# Side-chain swaps in a nanobody against an actinomycete response regulator

The target was a response regulator transcription factor from Actinomycetes, possibly a single domain of it: MGAAREVLLAEPGLDREACAAVVAGAGLPRPPRAWPCELTDREVDVLRLAARGLTNRAIAGALGVAERTVGHHLAHVYDKTGRRTRAGAAVFAMEHGLLPG

The starting nanobody, numbered sequentially like the target, was: QVQLVESGGGSVQAGGSLRLSCAASGTIFNYNPMGWFRQAPGKEREGVAALSYMGGTAYYADSVKGRFTVSLDNAKNTVYLQMNSLKPEDTALYYCAARLLVTGNLLDEGYYDYWGQGTQVTVSA

Co-folded model of the target and the binder:
Amino acid sequence: MGAAREVLLAEPGLDREACAAVVAGAGLPRPPRAWPCELTDREVDVLRLAARGLTNRAIAGALGVAERTVGHHLAHVYDKTGRRTRAGAAVFAMEHGLLPG
Amino acid sequence: QVQLVESGGGSVQAGGSLRLSCAASGTIFNYNPMGWFRQAPGKEREGVAALSYMGGTAYYADSVKGRFTVSLDNAKNTVYLQMNSLKPEDTALYYCAARLLVTGNLLDEGYYDYWGQGTQVTVSA
């Protein structure tokens, strides 16, 4: 089995999933607009709504996009986070503080 | 649960200044945009100023550009609205709000999930 890591920013001192280790430098502040795992703003919106239990159809309505576009965003979220299910993506969102409360 | 608490309202003469504060019970402003909204008597609530997540880009209604400044103090988990050159037309109940969605029009109240109770600003002629 290869030892390839996902794309990471070198962030010593982080002890969570590989993606979480990407975000912080050795004692440096977090970058101003960095989402974990290189998620885009739209992918974060889709992830957050999915984590709250919205269907792809409801997400599409909320964002003003086609339902298939939501499906493409979710596929990218799964690829980038290494999660394979909505439940896994929701856990990812909680673990990275992406869901308030 | 997220709680937002506004403070800093009061009465001031036209031309004066006030600074509103919005304290959060968590780190909501790191990953969630916020907006300042106001409602004058008999008017619909309107967006005044907004700040993208992590204190990124600021947005302002045309009526307040150049007079109001929104900013974030990460250490205190507090957002400020500095209001200078106040006019009687600025008299309103001012609300702090935060939203889950990071894309879209940040001055549109329809997508805000978390709201404070409001703080009154009164500007006399």

All structures and binding outcomes here were predicted by computer, and none was measured.

Step 1. The nanobody received tryptophan in place of Tyr53 (CDR2) and leucine in place of Thr103 (CDR3). Predicted affinity was much lower, and the starting design remained the template. Tyr53 had hydrogen-bonded to target Trp35 and Asp41, and Thr103 to target Arg42 and Asp45. Leucine has no hydroxyl to offer those charged groups, but the variant could not be placed reliably, so its contacts gave no explanation.

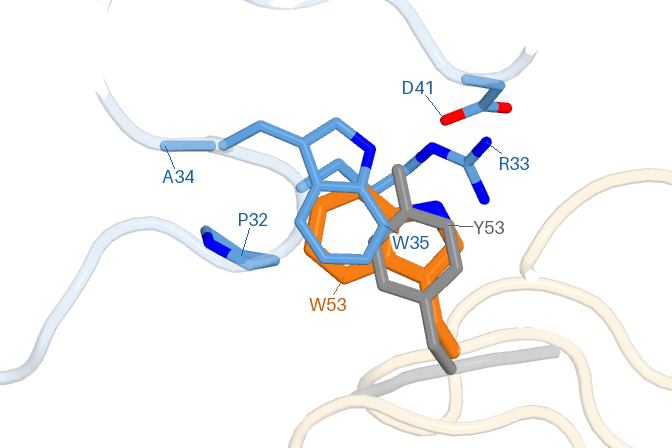
Tryptophan in place of Tyr53, overlaid on the earlier pose near target Trp35 and Asp41, with the old side chain gray, the new one orange and target residues blue. Throughout, dashed lines are the polar contacts of just the one model drawn; only those that persist from model to model count as bonds in the text.

Step 2. Valine went in place of Tyr53 and asparagine in place of Met54. This was a better predicted binder and became the template. Val53 kept only the packing on target Trp35, and Asn54 gave up methionine's contact with target Pro32. Thr103 gained packing on target Arg42, but the contacts did not clearly account for the improvement.

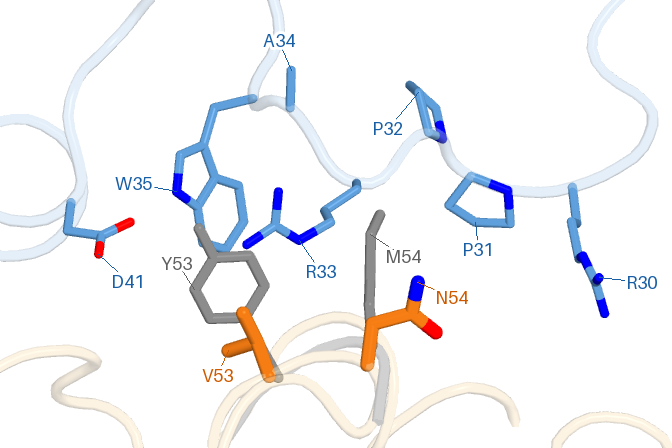
Valine in place of Tyr53 and asparagine in place of Met54, near target Pro32, Trp35 and Asp41.

Step 3. With lysine in place of Asn54 and leucine in place of Tyr111 (CDR3), predicted affinity was lower. Lys54 formed a salt bridge with target Asp41, while Leu111 lost tyrosine's faint contact with target Ala62. The pose also shifted, so the new charge pair may have come at the expense of fit elsewhere.

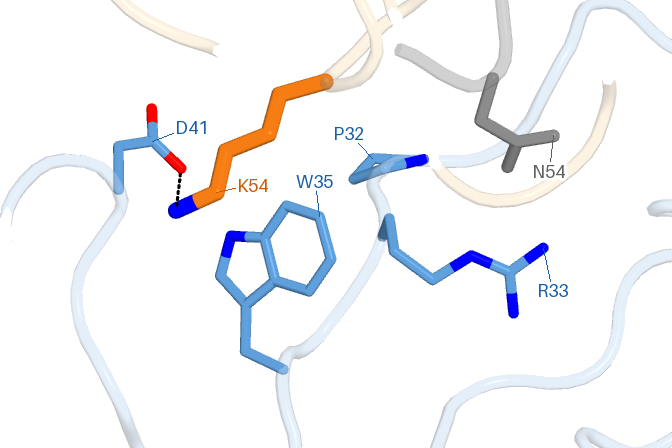
Lysine in place of Asn54 near target Trp35 and Asp41, with the old binder overlaid on the new pose.

Step 4. Tyrosine in place of Asn30 (CDR1) and tryptophan in place of Val53 gave higher predicted affinity, and both were carried into the template. Tyr30 reached the backbone of target Val22 with a hydrogen bond, where asparagine had made no lasting contact. Trp53 spread across target Arg33, Ala34 and Trp35 and made a backbone hydrogen bond to Arg33; its broad ring probably suited this loop better than valine. Binder Ser52 also bonded to Arg33, and Tyr111 settled against target Ala62. In hindsight, Leu103 looked the likelier problem in step 1, though the neighbouring residues differed.

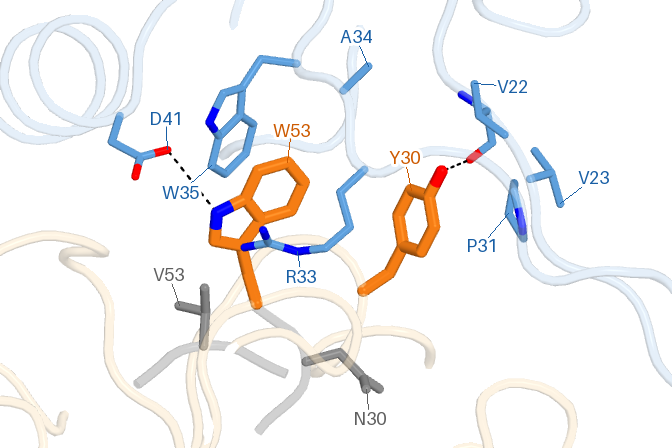
Tryptophan in place of Val53 and tyrosine in place of Asn30, near target Val22, Arg33, Ala34 and Trp35.

Step 5. Aspartate in place of Ser52 and asparagine in place of Gly56, both in CDR2, made a much poorer predicted binder. Serine's hydrogen bond to target Arg33 disappeared, as did glycine's light touch on it. Despite its complementary charge, Asp52 formed no salt bridge with that arginine.

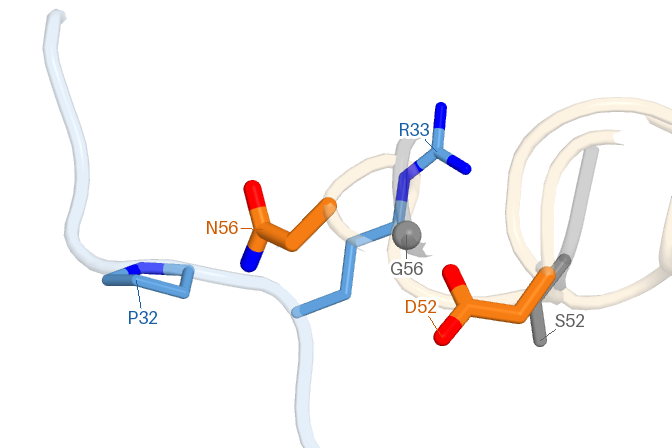
Aspartate in place of Ser52 and asparagine in place of Gly56, near target Pro32 and Arg33.

Step 6. The swaps were phenylalanine in place of Tyr30 and tyrosine in place of Trp53. Predicted affinity was far lower. Lacking a hydroxyl, Phe30 lost the bond to target Val22 and rested on target Pro31. Tyr53 hydrogen-bonded to target Trp35 and Asp41 but gave up the Ala34 packing and the backbone bond to Arg33. Either loss could have mattered.

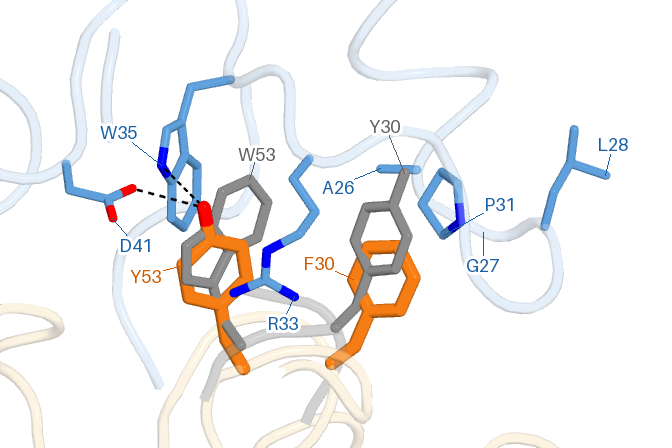
Tyrosine in place of Trp53 and phenylalanine in place of Tyr30, near target Pro31, Arg33, Trp35 and Asp41.

Step 7. Alanine in place of Ile28 (CDR1), with isoleucine in place of Leu101 (CDR3), lowered predicted affinity. Ile101 retained leucine's packing on target Asp45 and Leu49 and added Leu63. Ala28, however, no longer reached target Pro100, and binder Tyr111 left target Ala62. The lost nonpolar contacts plausibly outweighed the gains.

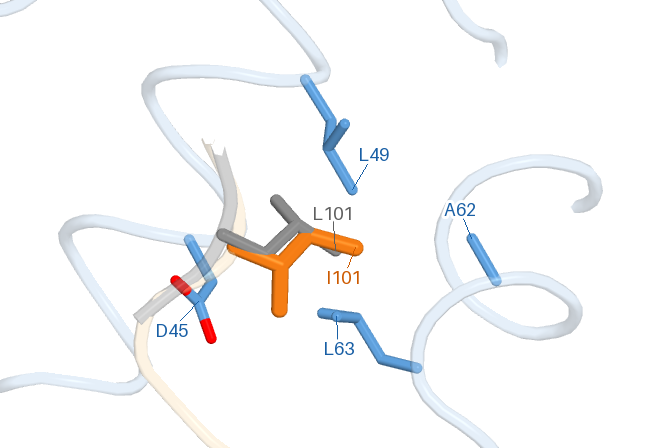
Isoleucine in place of Leu101, near target Asp45, Leu49 and Leu63.

Step 8. Glutamate was put in place of Trp53 and tryptophan in place of Gly56. The result was a far poorer predicted binder. Glu53 still lay on target Trp35 but lost Arg33 and Ala34, and it brought a negative charge near target Asp41, a likely repulsion. Trp56 covered target Arg30, Pro31 and Pro32, while binder Ser52 lost its hydrogen bond.

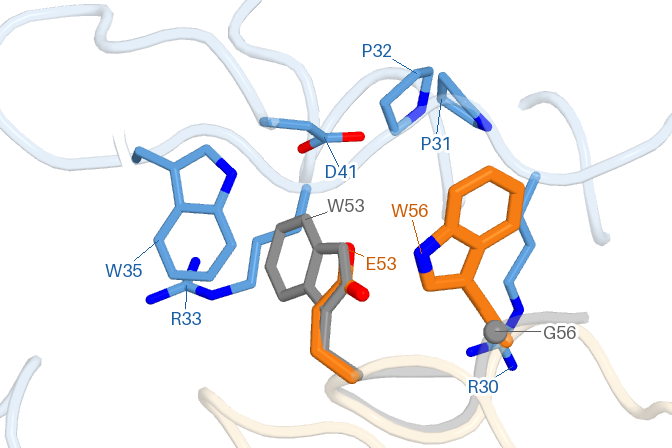
Glutamate in place of Trp53 and tryptophan in place of Gly56 near target Pro32, Trp35 and Asp41, with the old binder overlaid on the new pose.

Step 9. Asparagine returned in place of Tyr30, alongside histidine in place of Tyr111, and predicted affinity was lower. Both smaller side chains only grazed the target, losing the bond to its Val22 and the packing on its Ala62. Binder Ser52 and Trp53 also lost their bonds to target Arg33, suggesting that the effect spread to CDR2.

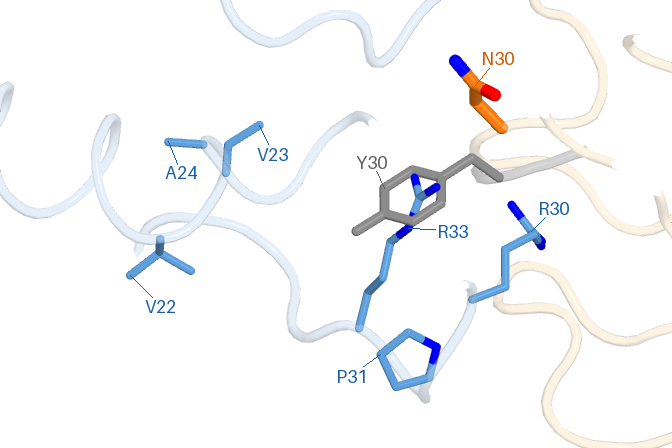
Asparagine in place of Tyr30, near target Val22, Arg30 and Pro31.

Step 10. Threonine in place of Tyr30 and leucine in place of Asn32, both in CDR1, left predicted affinity much lower. Threonine's hydroxyl was apparently too close to the main chain to reach target Val22. Leu32 packed on target Pro100, which asparagine had only brushed, but binder Ile28 lost that same contact. The Ser52 and Trp53 bonds to target Arg33 went too.

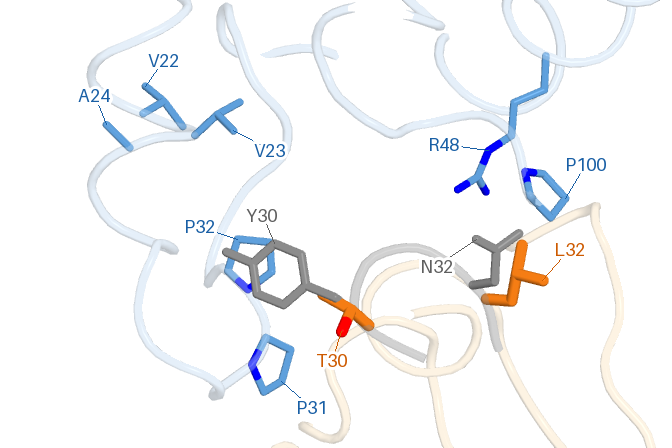
Threonine in place of Tyr30 and leucine in place of Asn32, near target Val22, Arg48 and Pro100.

Step 11. A variant with serine in place of Gly55 (CDR2) and leucine in place of Asp113 (CDR3) was a poorer predicted binder. Ser55 made only glancing contacts, as glycine had. Uncharged Leu113 could not keep the salt bridge with target Arg52, a plausible cost. Target Arg33 exchanged its bond with binder Ser52 for bonds with Tyr30 and Asn74.

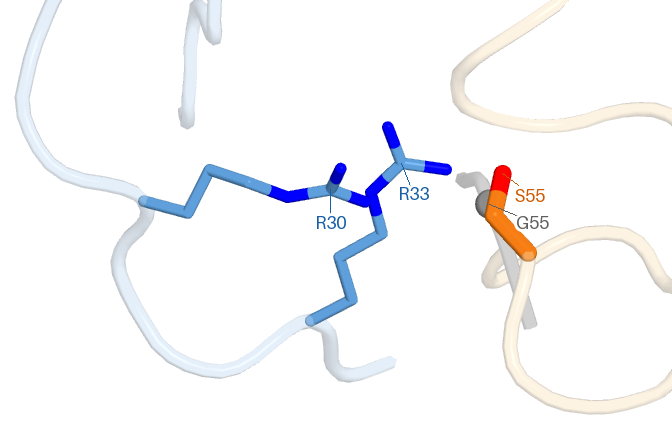
Serine in place of Gly55, near target Arg30 and Arg33.

Step 12. Aspartate in place of Asn32 was paired with leucine in place of Tyr114 (CDR3). Predicted affinity was far below the template's. Asn32 had sat at the edge of target Arg48 and Pro100, and Tyr114 had packed on that proline. No dependable pose emerged, leaving the cause unclear.

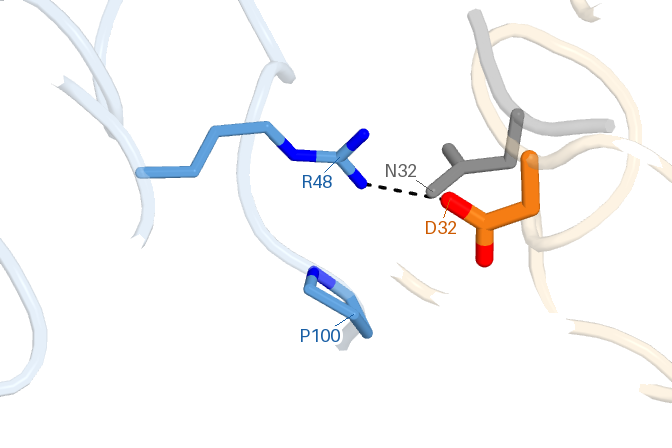
Aspartate in place of Asn32, near target Arg48 and Pro100.

Step 13. Glutamine in place of Tyr31 (CDR1) and threonine in place of Gly56 yielded a much poorer predicted binder. Gln31 preserved the Trp35 packing and the backbone bond to Arg48 on the target, but lost Gly97 and Leu98, which a flat aromatic ring probably covered better. Thr56 found no stable partner, and the Ser52 and Trp53 bonds to target Arg33 disappeared.

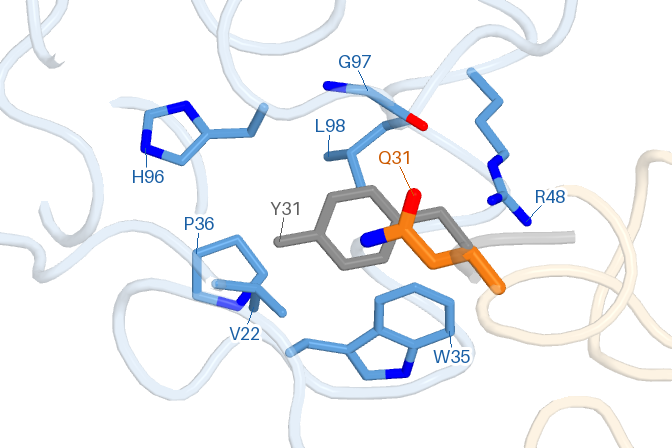
Glutamine in place of Tyr31, near target Trp35, Arg48, Gly97 and Leu98.

Step 14. With alanine in place of Gly56 and glutamine in place of Asp113, predicted affinity was much lower. Neither new residue held on to the target, and the salt bridge to its Arg52 was gone. Ser52 and Trp53 again let go of target Arg33. Even a methyl group at position 56 may have disturbed CDR2, although its effect was not isolated.

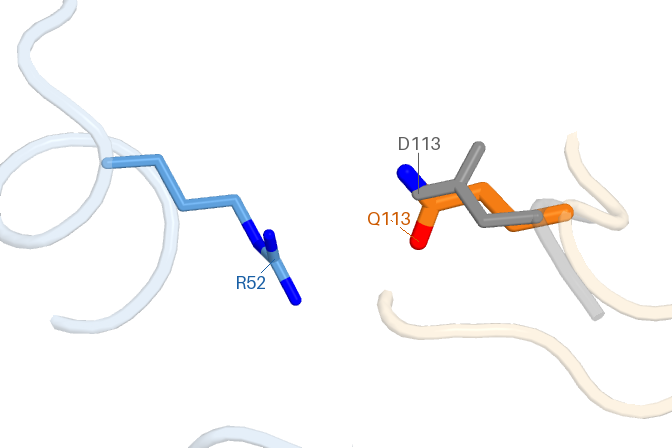
Glutamine in place of Asp113, near target Arg52.

Step 15. Tyrosine in place of Trp53 and glycine in place of Asp113 produced a far poorer predicted binder. Tyr53 lay on target Pro32 and Trp35, having left Arg33 and Ala34, and glycine offered target Arg52 no charge. New packing by binder Tyr30 and Asn54 along the target's Pro29 to Pro32 stretch evidently did not compensate.

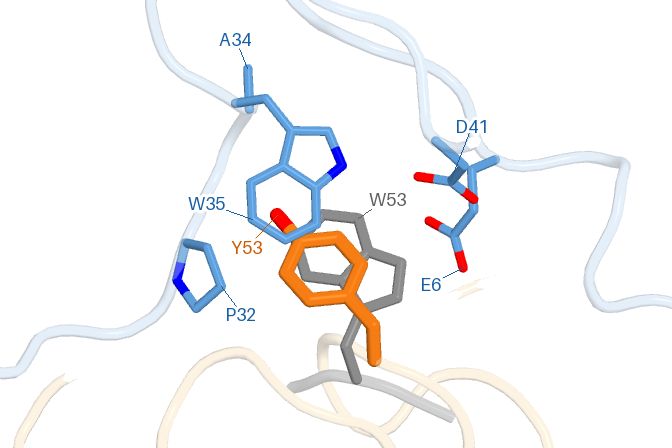
Tyrosine in place of Trp53 near target Pro32, Ala34 and Trp35, with the old binder overlaid on the new pose.

Step 16. The template took leucine in place of Tyr31 and lysine in place of Leu101. Predicted affinity was much lower. Tyr31 had covered target Trp35, Gly97 and Leu98, and Leu101 had rested on target Asp45 and Leu49. Losing the ring or putting a charge beside Leu49 could have hurt, but the pose was too uncertain to tell.

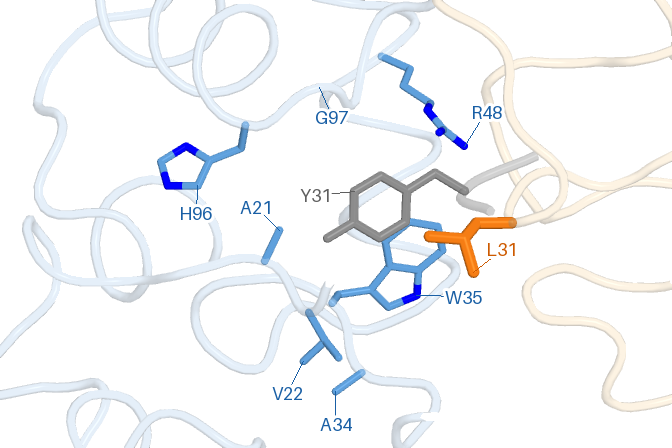
Leucine in place of Tyr31, overlaid on the earlier pose near target Trp35, Arg48 and Gly97.

Step 17. Aspartate went both in place of Asn32 and in place of Gly56, making a much poorer predicted binder. Asp32 gained a salt bridge with target Arg48. Asp56 made no lasting contact, and binder Ser52 lost its bond to target Arg33. The Gly56 swap fitted an earlier pattern, but Asp32 had also appeared in step 12, so neither could be cleared.

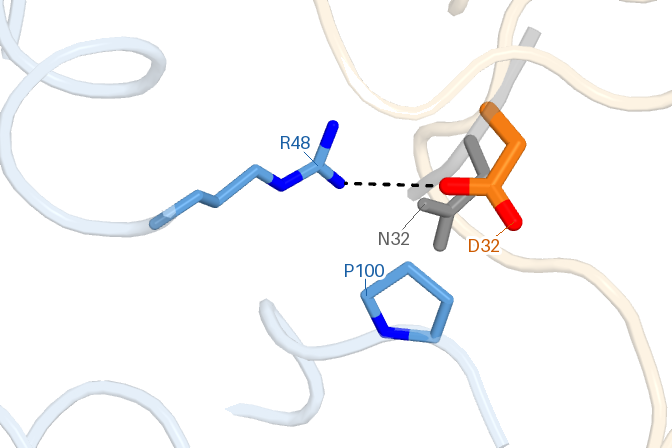
Aspartate in place of Asn32, near target Arg48 and Pro100.

Step 18. Tryptophan in place of Tyr30 and asparagine in place of Asp113 gave lower predicted affinity. Trp30 traded the bond to target Val22 for packing on target Arg30, Pro31 and Pro32, while binder Tyr31 lost target Gly97 and Leu98. Asn113, similar in shape to aspartate but neutral, did not engage target Arg52, suggesting that the charge mattered.

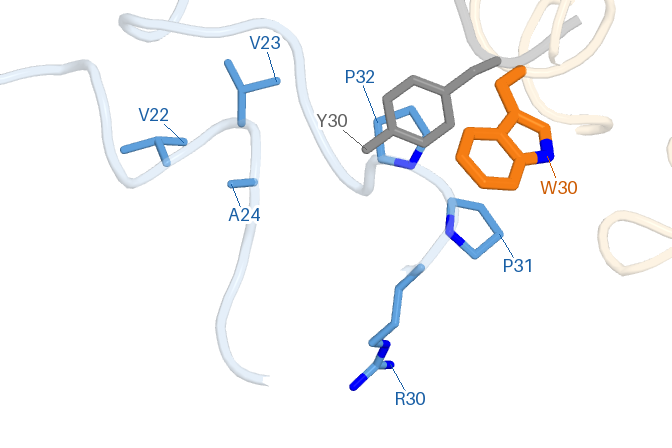
Tryptophan in place of Tyr30, near target Val22, Arg30, Pro31 and Pro32.

The best design came from step 4, with tyrosine in place of Asn30, tryptophan in place of Tyr53 and asparagine in place of Met54. It had a confidently modelled interface and much higher predicted affinity than the start. Its sequence was: QVQLVESGGGSVQAGGSLRLSCAASGTIFYYNPMGWFRQAPGKEREGVAALSWNGGTAYYADSVKGRFTVSLDNAKNTVYLQMNSLKPEDTALYYCAARLLVTGNLLDEGYYDYWGQGTQVTVSA

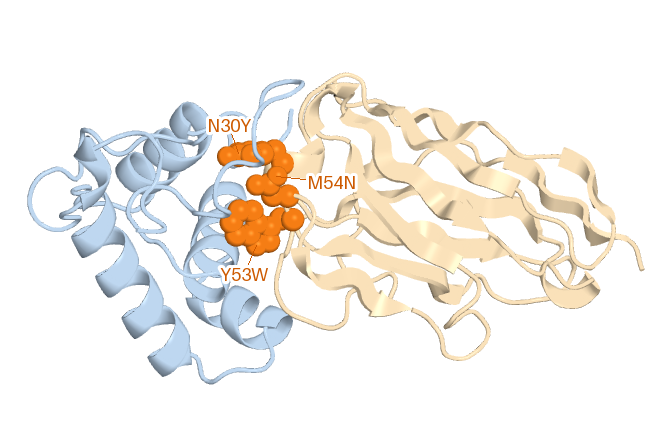
The final complex, with the target pale blue, the binder pale orange and side chains that differ from the start as orange spheres.

Because all swaps came in pairs, the preferences at individual positions remained inferences. In CDR1, the predictions favored Tyr30, long enough to hydrogen-bond to the backbone of target Val22, and aromatic Tyr31 against target Trp35, Gly97 and Leu98. In CDR2, they favored Trp53 across target Arg33 to Trp35, a small hydroxyl at 52 for target Arg33, and glycine at 56. Binder Asn54 ended up contacting target Arg30 and Arg33.

In CDR3, the favored design laid nonpolar Leu100, Leu101 and Val102 along the target's helical stretch from Asp41 to Arg52, with Thr103 hydrogen-bonding to target Asp45. It kept a negative charge at 113 for target Arg52 and Tyr111 against target Ala62, while binder Val2, Ile28 and Tyr114 packed around target Pro100.

The predictions disfavored any tested side chain at 56, an acid at 53 near target Asp41, smaller replacements for the contacting aromatics, and removal of the charge at 113. New salt bridges and extra packing did not raise predicted affinity when established contacts were lost along with them.